Engineer: The target is a thioesterase family protein from a Bacteroidales bacterium: MKPSLTIDLHLEKKIKSEAKHSAMSYGSGLVDVFSTPAMVAHMEQTCNELLLEHMEETETSVGIEICVKHVKATPIGDYITCKAKITEIVKNKITFSVESYDSKGKIGEGIHKRAIINKELFLQGLKN

The starting minibinder is: GELRFVLDEEGRFRPVSAEDDEDDDDVVARVRSYRDEDGNLVFSFTVRLEYAARFTPASALRLQ

Analyst: Every structure and effect on binding discussed here is a computer prediction, not a measurement.

Engineer: How does binding fare with the binder swaps Leu41→Met, Phe45→Ile and Ala52→Leu?

Analyst: It is predicted to be severely impaired. In the parent sequence, Leu41 and Phe45 form backbone hydrogen bonds with target His70 and Ile66, pairing strand with strand, while loop residue Ala52 rests against target Val62. The mutant cannot be placed reliably, so its contacts are unknown and it is dropped.

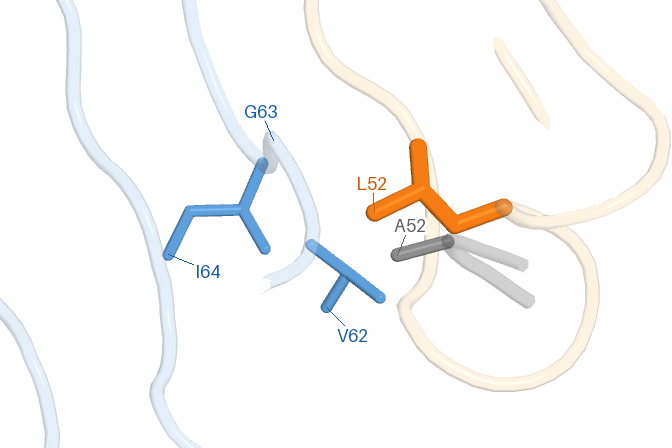
Ala52→Leu near target Val62 and Ile64, with the old side chain gray, the new one orange and target residues blue. In every panel, a dashed line is a polar contact in that particular model; the text follows the consensus of the predictions, so the two can differ.

Engineer: Do Asn40→Val, Val42→Ile, Phe43→Arg and Leu61→Phe improve binding, or are they a liability?

Analyst: They are a predicted liability. Arg43 keeps the backbone bond to target Val68 but loses phenylalanine's packing against target Ile66, a nonpolar surface that may suit a charge poorly. Phe61 reaches target Val40 and Ile66, but binder Leu41 loses its hold on target Thr36 and His70.

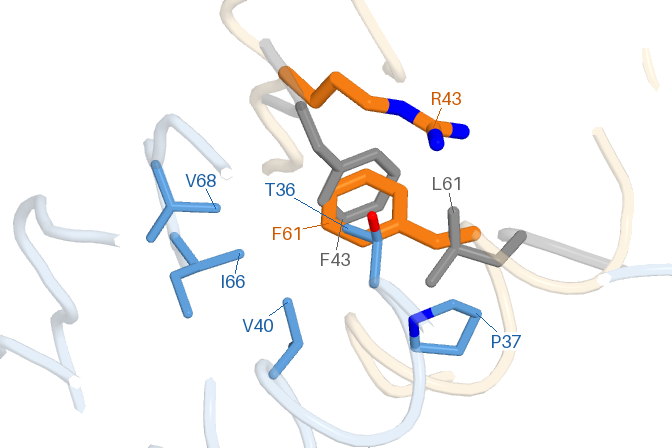
Phe43→Arg and Leu61→Phe beside target Val40, Ile66 and Val68.

Engineer: Do Phe45→Ser, Thr46→Ile, Thr56→Asp and Gln64→Leu make the binder stickier?

Analyst: Yes, stickier by prediction, and this becomes the parent sequence. Ser45 keeps the backbone bond to target Ile66, which needs no ring, and Ile46 still lies against target Glu65. Binder Ser44 and Ala58 gain contacts with target Cys67 and Pro37. Leu64 makes no lasting contact, and Asp56 sits near the like charge of target Glu44, so not every swap necessarily helps.

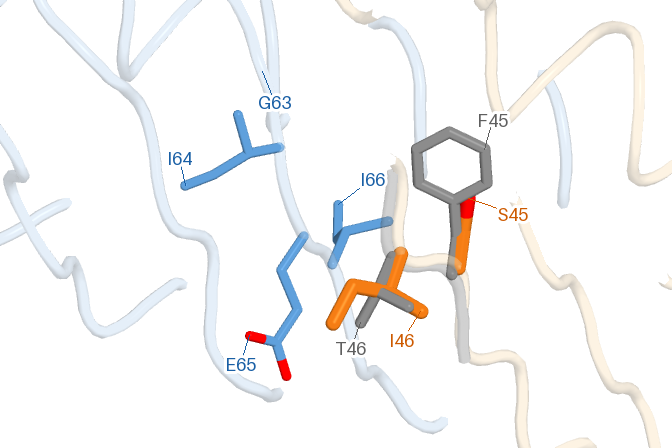
Phe45→Ser and Thr46→Ile along target Ile64, Glu65 and Ile66.

Engineer: What is the net effect of Asp36→Asn, Leu49→Tyr, Ala52→Gln and Ala58→Leu?

Analyst: A large net loss in computed binding, with no dependable placement. Asn36 lacks the charge behind Asp36's salt bridge to target Lys69. The other swaps add bulk near target Val62, Ile64 and Pro37, so crowding is also plausible.

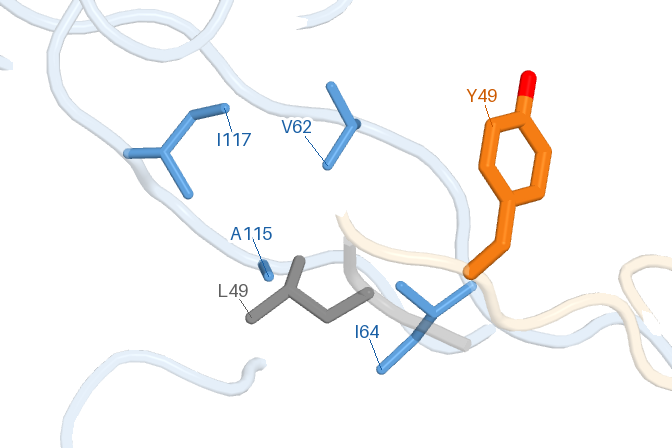
Leu49→Tyr, overlaid on the parent's pose, near target Val62, Ile64, Ala115 and Ile117.

Engineer: Do Glu19→Asp, Asp20→Glu and Ser44→Arg strengthen the binder's hold?

Analyst: Yes, the modelled hold strengthens, and all three join the parent sequence. Arg44, on the pairing strand, keeps serine's contact with target Cys67 and adds a salt bridge to target Glu65. That charge pairing is the likeliest cause, since the two loop swaps make no steady target contact, though it isn't tested alone.

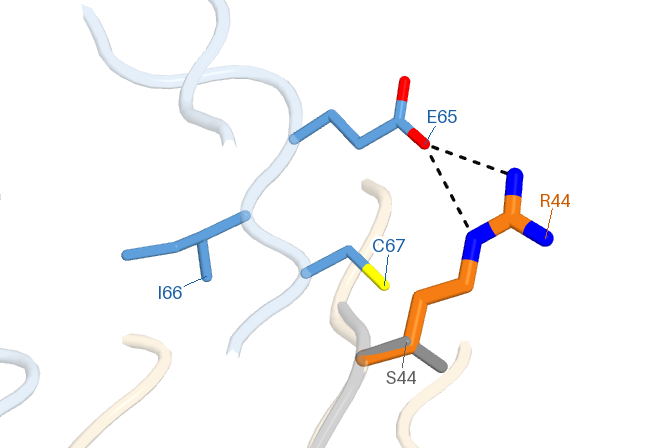
Ser44→Arg beside target Glu65 and Cys67.

Engineer: What happens to binding with Leu41→Trp, Val42→Asp and Ile46→Val?

Analyst: It is expected to fall sharply, and no trustworthy complex emerges. Tryptophan may be too large for Leu41's place against target Thr36, aspartate generally favors strands less than valine, and Val46 offers less surface to target Glu65.

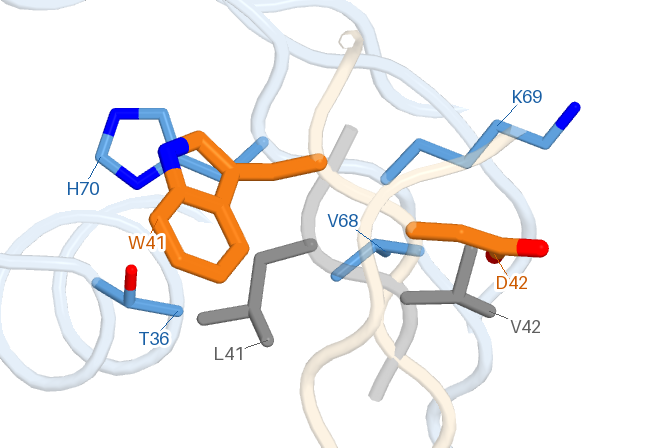
Leu41→Trp and Val42→Asp near target Thr36, Lys69 and His70.

Engineer: Characterise the outcome of Val42→Ser, Leu49→Ala, Arg54→Lys and Arg62→Lys.

Analyst: Predicted binding is greatly impaired. Loop residue Arg54 lies against target Gly125 and Leu126 and hydrogen-bonds to the former's backbone, whereas Lys54 only grazes that leucine. Lys62 keeps target Tyr26 but loses Pro37, and binder Arg44 loses its salt bridge. Charge alone may not replace arginine's broad, hydrogen-bonding tip. Positions 42 and 49 touch only lightly before and after.

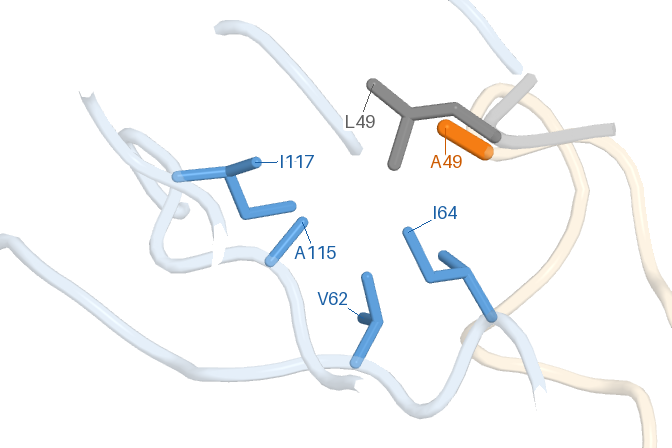
Leu49→Ala near target Val62, Ile64, Ala115 and Ile117.

Engineer: Are Ser45→Ile, Ala52→Met and Asp56→Phe an improvement or a liability?

Analyst: A serious liability in the prediction, which leaves the binder's position unresolved. Phe56 removes the like charge near target Glu44, but any benefit is outweighed. All three residues grow, and methionine may not fit where Ala52 meets target Val62.

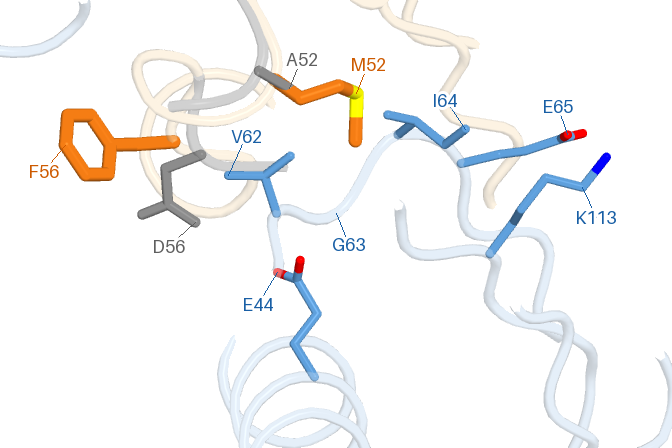
Ala52→Met and Asp56→Phe, overlaid on the parent's pose, near target Glu44 and Val62.

Engineer: Is the mutant with Phe43→Gly, Arg44→Tyr, Ala52→Glu and Ala53→Pro stickier?

Analyst: No, it is modelled as far less sticky, without a reliable placement. It gives up the ring that covers target Val40 and Ile66 and the charge that pairs with target Glu65. Glutamate and proline may also disturb the loop facing nonpolar target Val62 and Phe122.

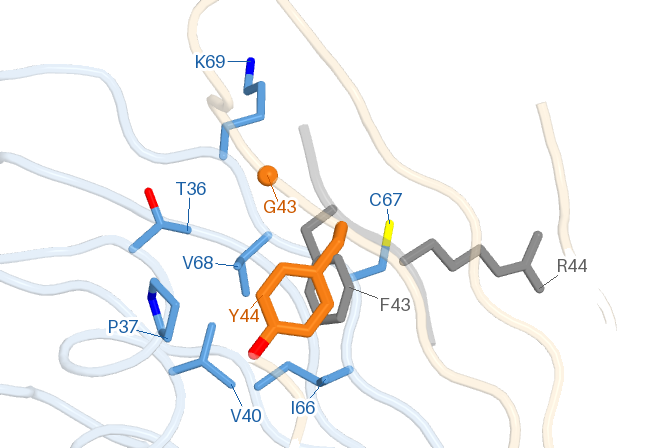
Arg44→Tyr and Phe43→Gly near target Val40, Ile66 and Cys67.

Engineer: What is the net effect of Glu2→Leu, Arg44→Thr, Ser45→Phe and Ile46→Thr?

Analyst: A large predicted loss. Thr44 still touches target Cys67 but cannot form the salt bridge to Glu65, and binder Arg62 leaves target Pro37. Phe45 adds packing against target Glu65 and Ile66, apparently without compensating. Thr46 keeps its contact, and position 2 still has no steady one.

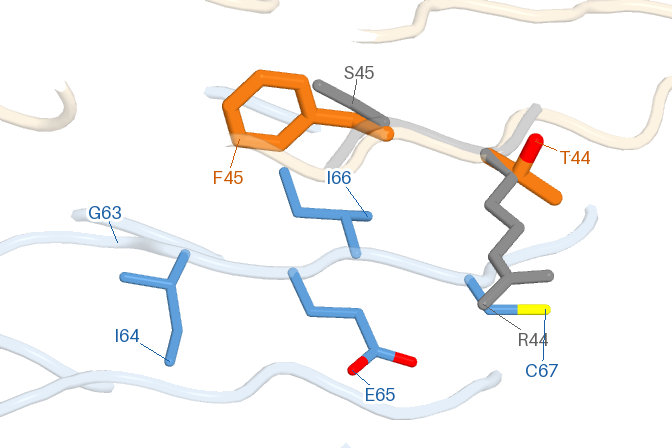
Ser45→Phe and Arg44→Thr along target Glu65, Ile66 and Cys67.

Engineer: Do Ile46→Ser, Pro57→Ala and Arg62→Ala strengthen the hold?

Analyst: No, computed binding gets weaker. Each smaller side chain only brushes its former partners: target Glu65 for Ser46, target Glu44 and Ile66 for Ala57, and target Tyr26 and Pro37 for Ala62. Binder Arg44's salt bridge also goes, and a new contact between binder Ala58 and target Ala41 seems insufficient to make up for it.

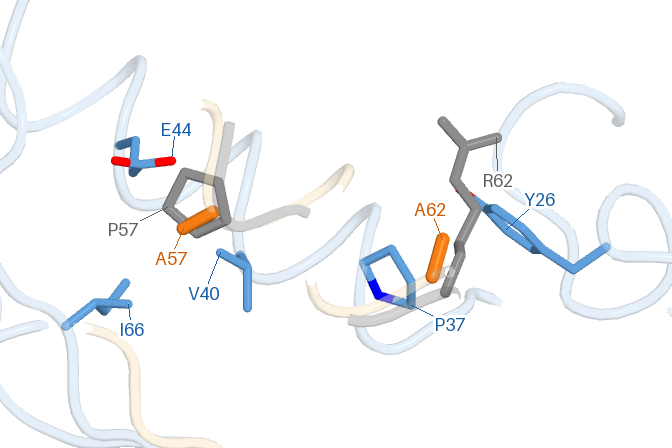
Pro57→Ala and Arg62→Ala near target Tyr26, Pro37, Glu44 and Ile66.

Engineer: What happens with Val42→Ile, Phe43→Val and Arg62→Met?

Analyst: Predicted binding stays about put, so the parent sequence stands. Ile42 reaches target Lys69, Val43 keeps its backbone bond while shifting its packing to target Thr36 and Val68, and Met62 retains target Tyr26 and Pro37. Binder Pro57 and Leu61 lose some contacts, so this looks like an even trade of nonpolar packing.

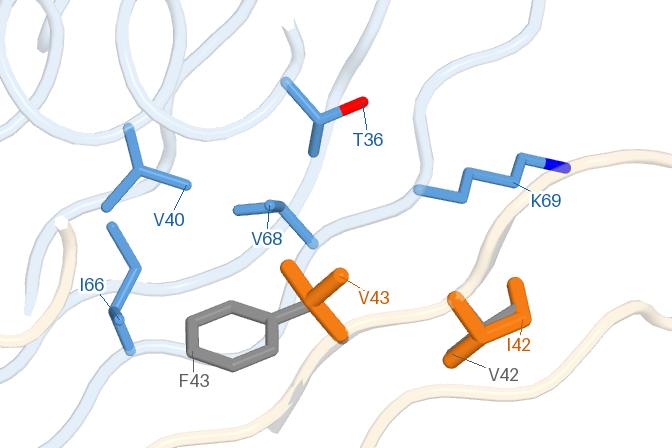
Phe43→Val and Val42→Ile near target Thr36, Val68 and Lys69.

Engineer: How does binding fare with Asp36→Tyr, Arg44→Lys and Ala58→Leu?

Analyst: It is predicted to be badly impaired, with no credible bound arrangement. Asp36 only skims target Lys69 in this parent, and Lys44 could in principle still pair with target Glu65. Leucine may crowd the spot where helix residue Ala58 meets target Pro37, but the effects cannot be separated.

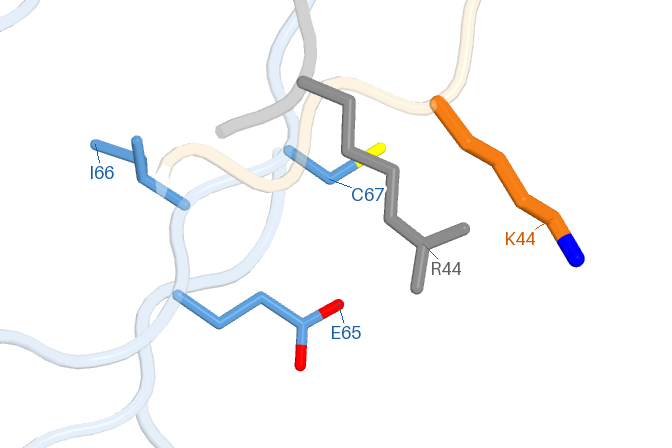
Arg44→Lys, overlaid on the parent's pose, beside target Glu65 and Cys67.

Engineer: Do Leu41→Tyr, Ile46→Val, Ala52→Val and Arg54→Lys help, or are they a liability?

Analyst: They are a major computed liability, and the docking is uncertain. Larger residues now occupy the positions that faced target Thr36 and Val62, and the arginine that bonded to target Gly125 is gone. Any of these could contribute.

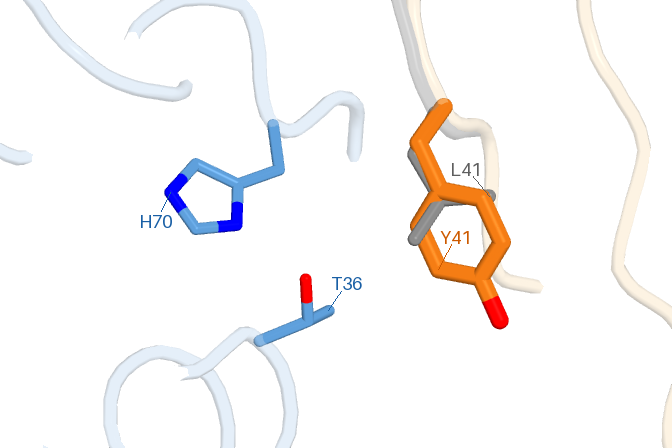
Leu41→Tyr beside target Thr36 and His70.

Engineer: Do Ser45→Tyr, Ile46→Ser and Leu49→Ala make it stickier?

Analyst: No, it is expected to be less sticky. Tyr45 hydrogen-bonds to target Glu44 and spreads over target Gly63 through Ile66. However, Ser46 hardly reaches target Glu65, binder Pro57 leaves target Glu44, and binder Arg44 loses its salt bridge. Both Ser46 mutants lose that bridge, hinting that isoleucine helps support it.

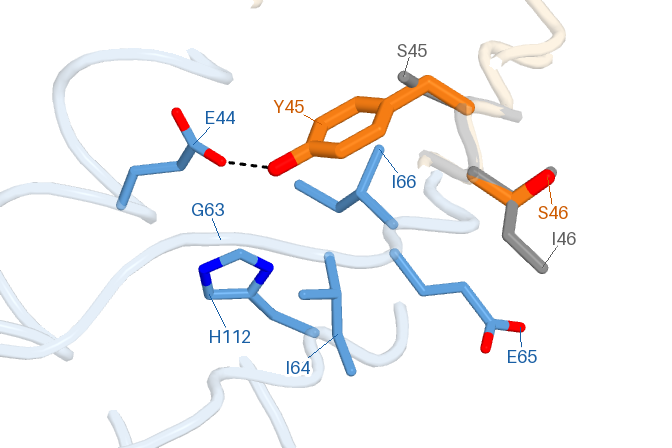
Ser45→Tyr and Ile46→Ser near target Glu44, Glu65 and Ile66.

Engineer: What is the net effect of Phe43→Tyr, Ala53→Gly and Leu61→Asp?

Analyst: A large loss in modelled binding. Tyr43 keeps phenylalanine's contacts, but Gly53 lacks the methyl group that met target Phe122, and Asp61 loses target Thr36 while placing a charge against nonpolar Pro37. Binder Pro57 and Arg62 also lose packing, suggesting a poorly seated helix, although binder Asp36 regains its salt bridge to target Lys69.

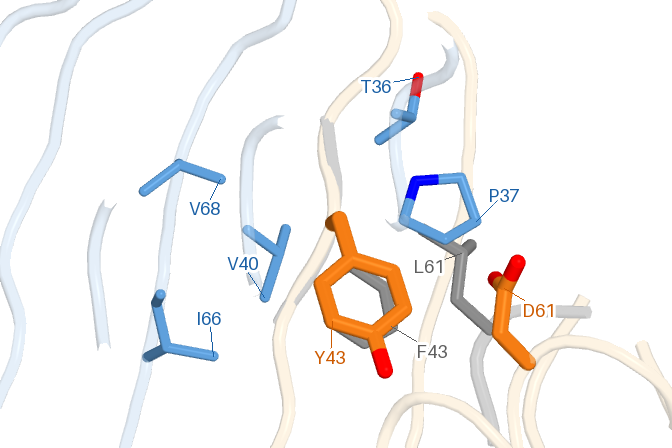
Phe43→Tyr and Leu61→Asp near target Thr36, Pro37, Val40 and Ile66.

Engineer: Do Val47→Ile, Ala52→Gly and Arg54→Lys strengthen the hold?

Analyst: No, predicted binding is much weaker, with no settled placement. Val47 both hydrogen-bonds to the backbone of target Ile64 and nestles against it, so an extra carbon may not fit. Glycine may loosen the loop at target Val62, and lysine may again miss arginine's contacts.

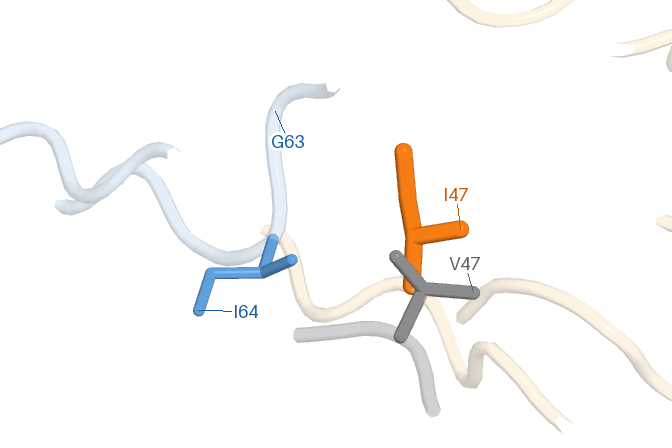
Val47→Ile beside target Gly63 and Ile64.

Engineer: What happens with Arg44→Lys, Ala52→Glu, Ala53→Thr and Ala58→Ile?

Analyst: Binding is expected to drop steeply, and the complex is too uncertain to read. Three alanines that sat against target Val62, Phe122 and Pro37 all grow, which may hold the surfaces apart. Whether Lys44 preserves the salt bridge is unknown.

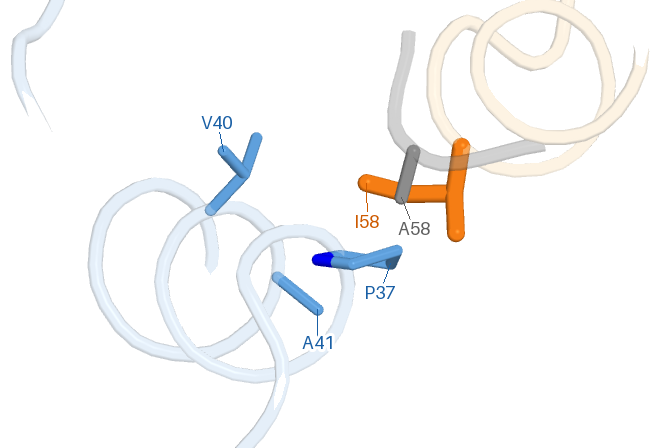
Ala58→Ile near target Pro37, Val40 and Ala41.

Engineer: Characterise the outcome of Phe13→Pro, Glu22→Val and Ser59→Ala.

Analyst: Predicted binding improves, and this becomes the parent sequence. These positions, in a strand, a loop and the helix, make no steady target contact before or after. Binder Leu49 now settles against target Ile64 and Ala115, perhaps through a shift in the fold, but the contacts don't reveal how.

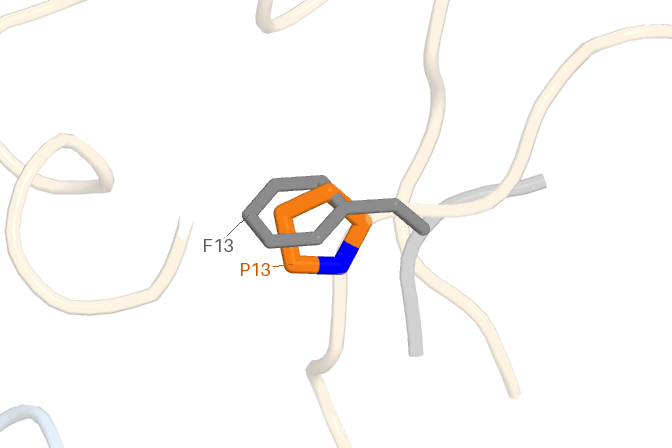
Phe13→Pro, with no target residue close enough to show.

Engineer: Which design is best overall?

Analyst: That mutant, which also carries the sets that introduce Ser45 and Arg44. It has a confidently modelled interface and is predicted to bind far better than the start: GELRFVLDEEGRPRPVSADEDVDDDDVVARVRSYRDEDGNLVFRSIVRLEYAARFDPAAALRLL

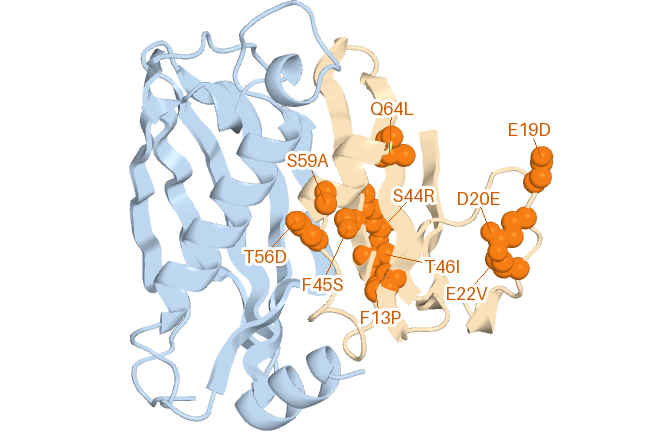
The final complex, with the target pale blue, the binder pale orange and side chains that differ from the start as orange spheres.

Engineer: What does this target want from a binder?

Analyst: The predictions favor a strand whose positions 41, 43, 45 and 47 pair with the backbone of target His70, Val68, Ile66 and Ile64. On that binder strand, they favor Leu41, a nonpolar residue at 43, Arg44 to reach target Glu65, small Ser45, and Ile46 and Val47.

In the binder's loop, they favor Leu49 against target Ile64 and Ala115, alanines at 52 and 53 against target Val62 and Phe122, and Arg54, which in the final design bonds to the backbone of target Asn128. In its helix, Pro57 covers target Glu44 and Ile66, while small Ala58, nonpolar Leu61 and a long side chain at 62 gather around target Pro37.

They disfavor replacing binder Ala52, enlarging Ala58, aromatics at 41, arginine at 43, aspartate at 61 and lysine at 54. Every mutant combines several swaps, so each preference remains an inference.